Q: An aspartate in a loop of the target lies against an arginine, a tryptophan and a serine of a designed nanobody. The target is a bacterial Trp-rich protein of the TIGR02450 family.

Target sequence: MPIDPHTLHGSKWTAVTPQQPEKHFMVVKVEHDAFDTRKVLRITLEAVWTHRRCTLPWRELMDEACWRHGWL

Starting nanobody: QVQLVESGGALVQPGGSLRLSCAASGFTFPINIMRWYRQAPGKEREWVAGINLVIGRISYEDSVEGRFTISRDDARNTVYLQMNSLKPEDTAVYYCAAILRGGPHGIPTYWGQGTQVTVSS

Computed backbone of the complex, before any changes:
């Protein structure tokens, strides 16, 4: 399903096959292209329990094999 | 040692079809997720399709949905990408990647070397 990358900051996500205790995540940072500043490139997810962060290209959140929207 | 080997890339005309293969070997634990990525010259690598081998869920990037189909052959430890109705903008090096049980969330643990797909008149 289409995701509007401009609404990603603060959004909640669930890892489909979680590595315990990291199941629930929040987008804490959104990175834009240096040349086209309206273009979202990457996001940073923070695991709710551990506060560990990982950065991935924003379109990878559309991969329902890995991620589901919301805290499920 | 885990290895992923892509094959099947070729030069085809617009509208043509190709089937890419990603054969996995050398693993001692399950692969949870297999993904296809592509990288065109001068562009960032982008996700194309993914399959969760644990729950069977398949997902596609919007621009390829309806044209590309991901499938699996567990007996051969191989994942396929059937690419139909190919367009010049599909020209790229295609990579497969694996996310293993226990690996970092959303970050591929292993990458293949890539296979070139060229769609040109």
């Amino acid at each position: 399903m289409p995701i509007d990358p401009h609404t990603l900051h603060g959004s909640k996500w669930t890892a489909v096959t979680p590595q315990q205790p990291e199941k629930h995540f929040m987008v804490v940072k959104v990175e834009h292209d240096a040349f086209d500043t309206r273009k979202v490139l990457r996001i940073t997810l923070e695991a709710v329990w551990t506060h560990r962060r990982c950065t991935l290209p924003w379109r990878e959140l559309m991969d329902e094999a890995c991620w589901r929207h919301g805290w499920l | 040692q885990v290895q992923l080997v892509e094959s099947g890339g070729a030069l085809v005309q617009p509208g043509g079809s190709l089937r890419l293969s990603c054969a996995a070997s050398g693993f001692t634990f399950p692969i949870n997720i297999m993904r296809w990525y592509r990288q065109a010259p001068g562009k960032e690598r982008e996700w194309v399709a993914g399959i969760n081998l644990v729950i069977g869920r398949i997902s596609y990037e919007d621009s390829v949905e309806g044209r590309f189909t991901i499938s699996r052959d567990d007996a051969r430890n191989t994942v396929y990408l059937q690419m139909n109705s190919l367009k010049p903008e599909d020209t790229a090096v295609y990579y497969c990647a694996a996310i293993l049980r226990g690996g970092p969330h959303g970050i591929p643990t292993y990458w293949g070397q890539g296979t070139q797909v060229t769609v040109s008149s």

With each chain numbered sequentially, without an antibody scheme, how do the two meet?

A: Every structure and binding outcome here is computed rather than measured. That aspartate, Asp63, and the target's Glu60 form salt bridges with binder Arg35 in CDR1. Binder Tyr37 hydrogen-bonds to Glu60, while framework Trp47 and CDR2 cover the target from Met62 to Ala65.

Q: Binder Gly103 in CDR3 has no steady target contact. Is G103R expected to keep, gain or lose binding?

A: Likely to keep it. The arginine only grazes target Gln19, apparently adding little. The starting design remains the incumbent, the best so far.

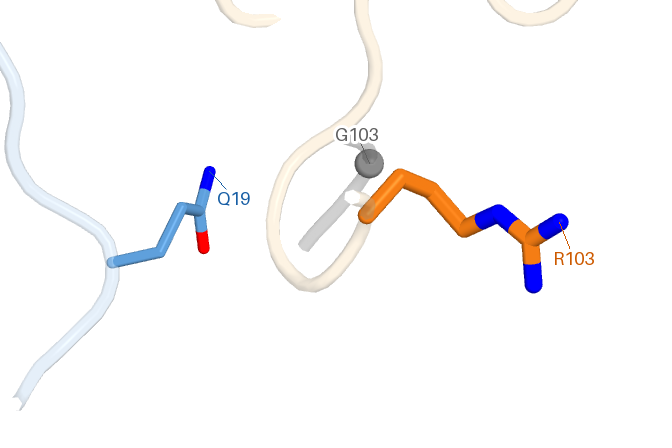
G103R near target Gln19, with the old residue gray, the new one orange and the target blue. Dashes in these pictures mark polar contacts in a single prediction; the text follows the consensus of the predictions, so the two can differ.

Q: Neighbouring Pro104 also lacks a steady contact. Does P104F improve predicted binding?

A: Yes, greatly, and it becomes the incumbent. The phenylalanine rests against target Phe25, Arg52, Arg53 and Cys54. Binder His105 also gains packing with target Thr17 and hydrogen bonds to the backbones of Thr17 and Cys66. The ring probably covers nonpolar surface on these strands, including the arginine stems, and helps seat CDR3.

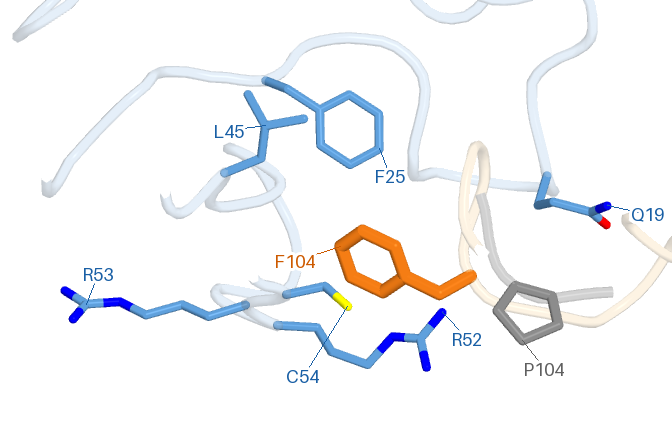
P104F with target Phe25, Arg52, Arg53 and Cys54.

Q: Binder Arg35 pairs with target Glu60 and Asp63, and Gly50 in CDR2 skims Asp63 and Ala65. Would R35E+G50N tighten or loosen the grip?

A: Loosen it sharply, by prediction, with no reliable bound arrangement. Glutamate would put negative charge beside two acids, though the asparagine may also crowd the site.

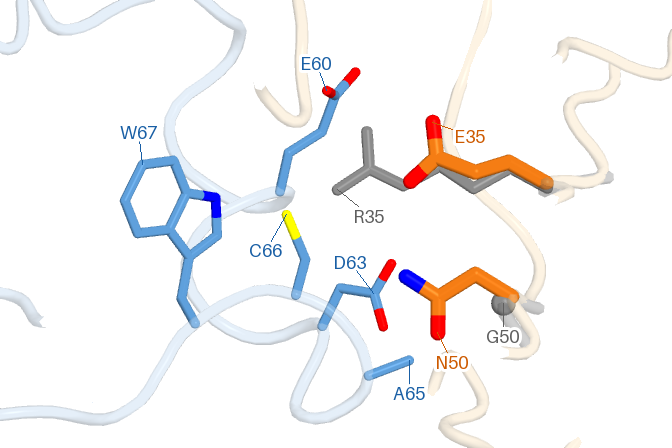
R35E+G50N overlaid on the earlier pose, near target Glu60, Asp63 and Ala65.

Q: Binder Ile58 in CDR2 has no steady contact, and Ile107 in CDR3 leans on target Cys54. Does I58T+I107V retain, exceed or fall short of the incumbent's binding?

A: It is predicted to exceed it, and both replacements carry forward. Thr58 still has no steady partner, Val107 keeps the Cys54 contact, and binder Ser59 loses a hydrogen bond to the backbone of target Glu64. These contacts do not explain the gain, and neither replacement can be singled out.

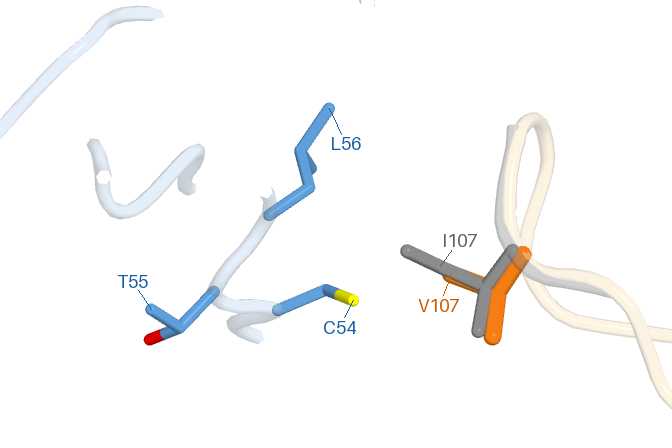
I107V with target Cys54, Thr55 and Leu56.

Q: R35G alone removes the side chain bridging target Glu60 and Asp63. Should it keep, gain or lose binding?

A: A large loss is predicted, and the nanobody finds no convincing position. This step isolates Arg35, suggesting that its salt bridges anchor the complex.

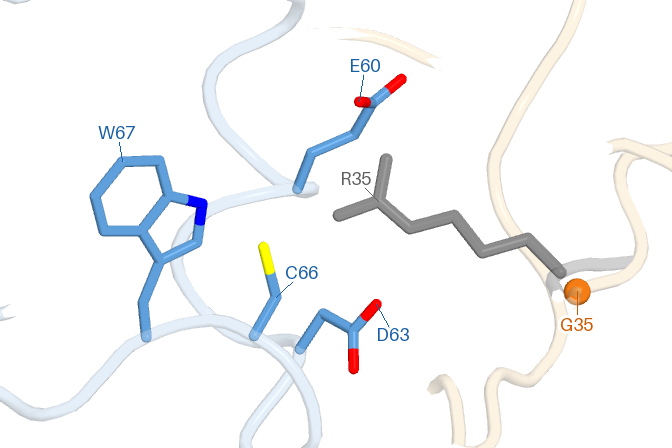
R35G overlaid on the earlier pose, near target Glu60 and Asp63.

Q: R35F+G103L replaces that same arginine along with binder Gly103, whose backbone now hydrogen-bonds to target Gln19. Is it an improvement?

A: No, a severe predicted regression, without a dependable complex. Phenylalanine offers bulk but no charge for the acids. The leucine's share cannot be separated.

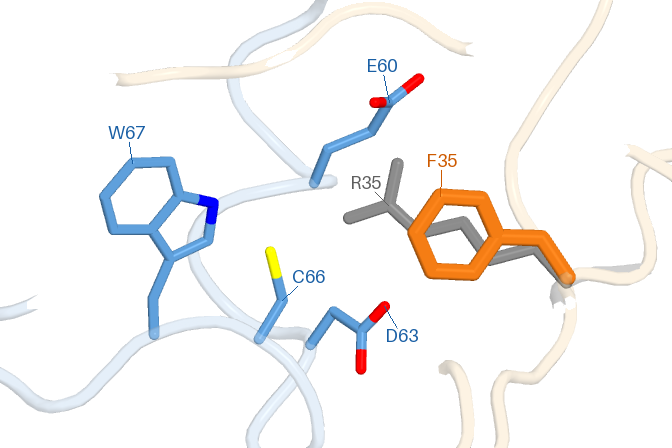
R35F overlaid on the earlier pose, near target Glu60, Asp63 and Trp67.

Q: In CDR3, the Gly102 backbone hydrogen-bonds to target Gln19, and Val107 touches target Cys54. Would G102H+V107M tighten or loosen the hold?

A: The modelled hold is far looser, and placement becomes uncertain. The loop may need glycine's flexibility, or methionine may be too long for a spot that accepts valine and isoleucine.

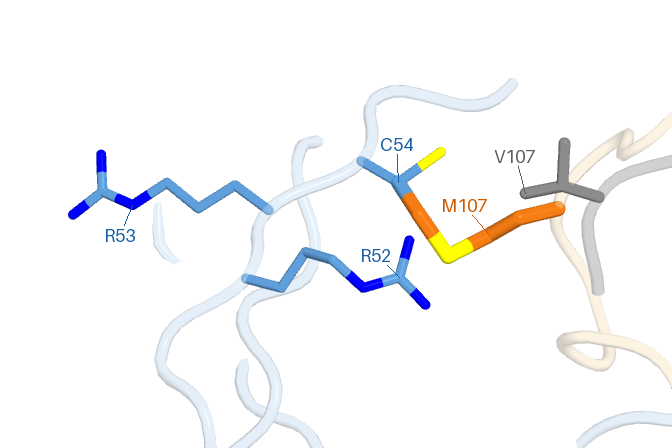
V107M with target Arg52, Arg53 and Cys54.

Q: Binder Phe29 in CDR1 makes no lasting target contact. Does F29S match, exceed or fall short of the incumbent?

A: It roughly matches it in predicted binding and is not adopted at this step. Serine makes no lasting contact either, which may be why it matters little.

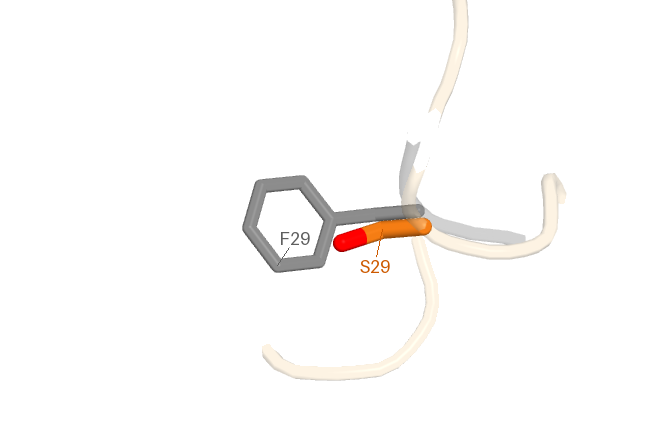
F29S, with no target residue close enough to draw.

Q: Binder Ile55 in CDR2 sits against target Val16. Is I55V expected to keep, gain or lose binding?

A: Likely to keep it, leaving the incumbent unchanged. The shorter valine just brushes Val16, so close packing there seems to contribute little.

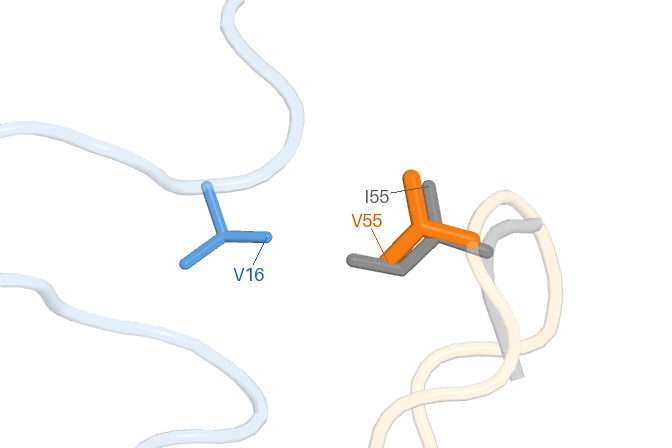
I55V beside target Val16.

Q: Does R35F by itself, giving up the salt bridges to target Glu60 and Asp63, improve binding?

A: No, predicted binding is much worse, again with no credible placement. The phenylalanine does this without G103L, which supports a need for positive charge here.

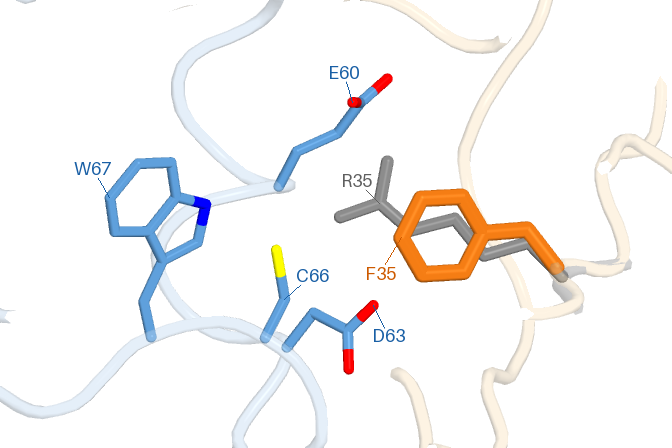
R35F overlaid on the earlier pose, near target Glu60 and Asp63.

Q: Binder His105 nestles among target Ala15, Thr17, Cys66 and Trp67, hydrogen-bonding to the Thr17 and Cys66 backbones. Would H105I tighten or loosen the grip?

A: Loosen it greatly, in the prediction. Isoleucine touches target Ala15, Gln19, Phe25 and Trp67, but its side chain cannot form hydrogen bonds. Nonpolar packing apparently cannot substitute for a polar ring that engages the target's backbone.

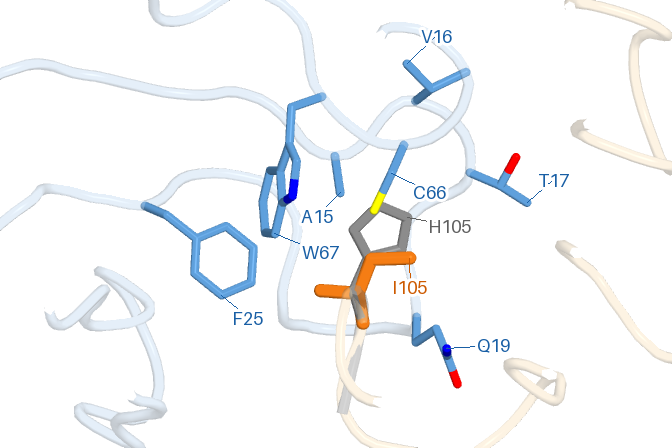
H105I among target Ala15, Thr17, Cys66 and Trp67.

Q: Binder Ser59 in CDR2 lies against target Asp63 and Glu64, hydrogen-bonding to Asp63. Does S59I retain, exceed or fall short of the incumbent's binding?

A: It is predicted to fall far short, with no well-defined complex. Isoleucine removes the hydroxyl and probably forces greasy bulk against the acidic loop.

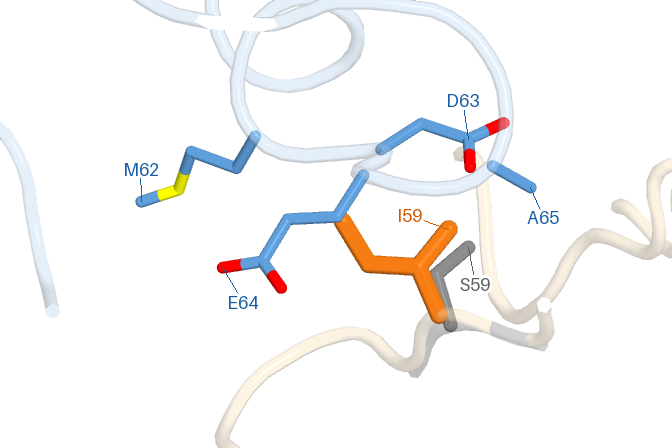
S59I overlaid on the earlier pose, near target Asp63 and Glu64.

Q: Binder Phe104 covers target Phe25 and Arg52 through Cys54, while His105 bonds to the backbones of target Thr17 and Cys66. Should F104R+H105P keep, gain or lose binding?

A: A heavy loss is expected. Arg104 hydrogen-bonds to the backbone of target Arg53 but lies against the similarly charged Arg52. Pro105 touches target Ala15, Gln19 and Phe25 without histidine's hydrogen bonds. Both repulsion and the missing bonds could contribute.

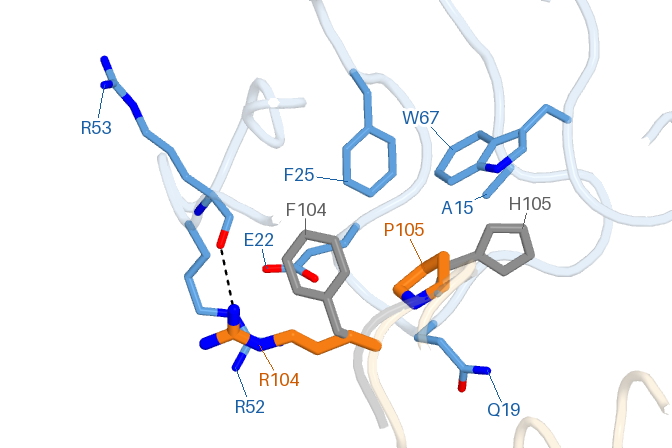
F104R+H105P with target Ala15, Phe25, Arg52 and Arg53.

Q: Binder Phe29 has no steady partner, and the backbone of Leu100 in CDR3 hydrogen-bonds to target Gln19. Is F29S+L100V an improvement?

A: Yes, a predicted improvement, and the new incumbent. Ser29 stays out of contact, Val100 only grazes Gln19, and binder His105 loses its packing and hydrogen bond with target Thr17. Since F29S alone is neutral, L100V probably matters, by itself or in combination, but the contacts do not show why.

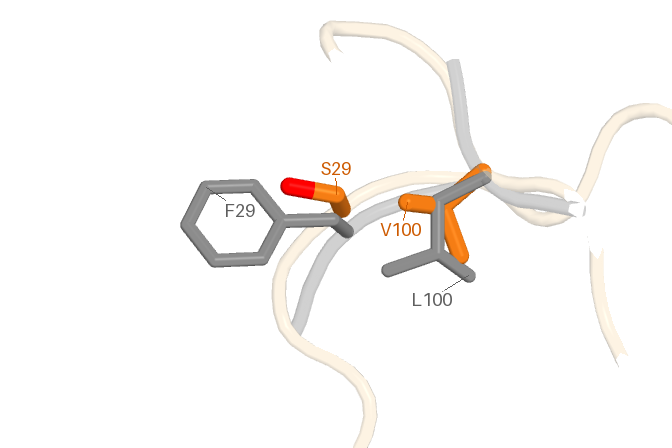
F29S+L100V, with no target residue close enough to draw.

Q: Binder Gly103 bonds through its backbone to target Gln19. His105 still touches target Ala15, Cys66 and Trp67 and bonds to the Cys66 backbone. Would G103N+H105I tighten or loosen the hold?

A: The computed hold loosens greatly. Asn103 preserves the Gln19 bond, while Ile105 meets target Ala15, Pro18, Gln19 and Trp67 but loses Cys66. Given its earlier effect alone, H105I is the likelier cause.

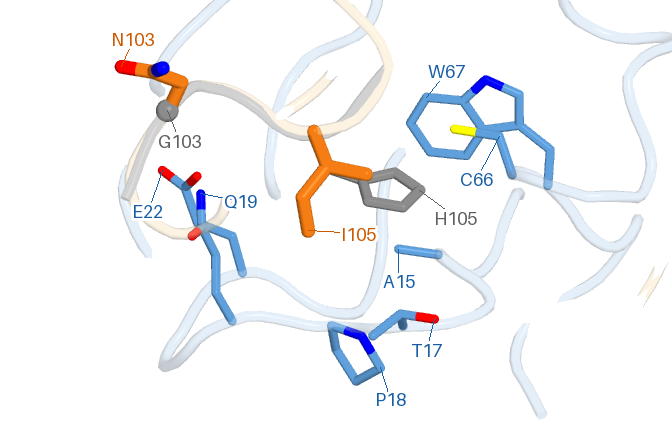
G103N+H105I with target Ala15, Pro18, Gln19, Cys66 and Trp67.

Q: In CDR2, Ile51 skims target Ala65. Binder Arg57 lies along target Glu64 and Ala65 and bonds to the Glu64 backbone, close to the target's positive Arg68. Does I51L+R57W retain, exceed or fall short of the incumbent's binding?

A: It falls far short in the prediction. Leu51 still skims Ala65, Trp57 shifts onto target Val16 and Arg68, and binder Trp47 loses its packing with target Glu60. Losing the Glu64 bond may outweigh any relief of charge repulsion, though neither replacement is isolated.

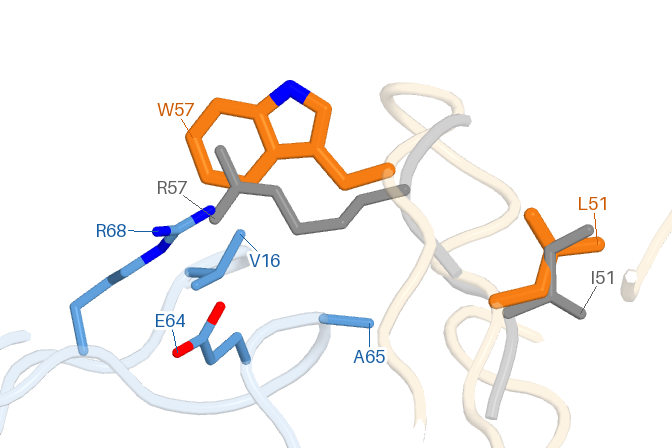
I51L+R57W with target Val16, Glu64, Ala65 and Arg68.

Q: Binder Gly50 scarcely reaches target Ala65, and Ser59 hydrogen-bonds to target Asp63. Does G50I+S59H improve binding?

A: No, it is a large predicted regression. Both new side chains press against Asp63, and His59 bonds to the backbone of target Met62 instead. Binder Glu44 loses its salt bridge to target Arg42, and binder Asn52 and Ile55 lose their packing with target Ala65 and Val16, respectively. The added bulk plausibly displaces this face of the nanobody.

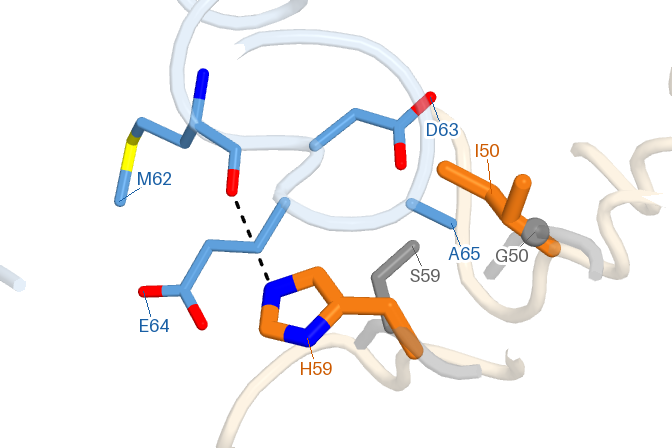
G50I+S59H with target Met62, Asp63, Glu64 and Ala65.

Q: G50K+H105Y replaces the glycine near target Ala65 and the histidine bonded to target Cys66. Is it expected to keep, gain or lose binding?

A: Likely to lose a great deal, as no trustworthy complex is predicted. Lysine may not fit despite the nearby acids, and tyrosine may be unable to reproduce histidine's bonding geometry.

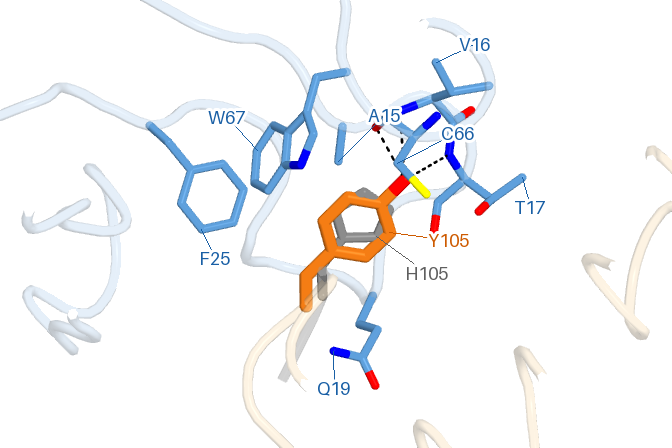
H105Y among target Ala15, Thr17, Cys66 and Trp67.

Q: Which design ranks best overall?

A: The one carrying F29S+I58T+L100V+P104F+I107V. Its interface is confidently modelled, and its predicted binding is far better than that of the start.

Its sequence: QVQLVESGGALVQPGGSLRLSCAASGFTSPINIMRWYRQAPGKEREWVAGINLVIGRTSYEDSVEGRFTISRDDARNTVYLQMNSLKPEDTAVYYCAAIVRGGFHGVPTYWGQGTQVTVSS

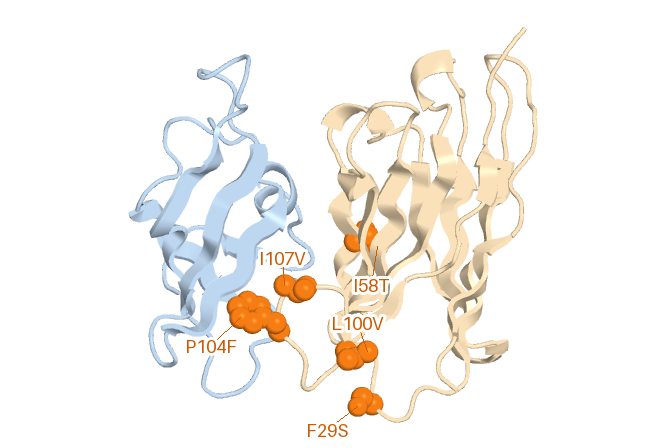
The final complex, with the target pale blue, the binder pale orange and side chains that differ from the start as orange spheres.

Q: What does this target want from a binder?

A: The predictions favor arginine at binder position 35, facing target Glu60 and Asp63, and a small hydrogen-bonding serine at 59. Binder Tyr37, Trp47, Asn52 and Arg57 complete the cover over that acidic stretch. In CDR3 they favor phenylalanine at 104, against target Phe25 and Arg52 through Cys54, and histidine at 105, bonded to the backbone of target Cys66.

They disfavor acidic or uncharged replacements at binder position 35, and isoleucine in place of the polar side chains at 59 or 105. Keeping glycine at 50 and 102, arginine at 57 and a compact branched residue at 107 also looks prudent, though that evidence comes only from paired replacements. There is more latitude at 29, 55 and 103, where serine, valine and arginine, respectively, leave predicted binding about the same.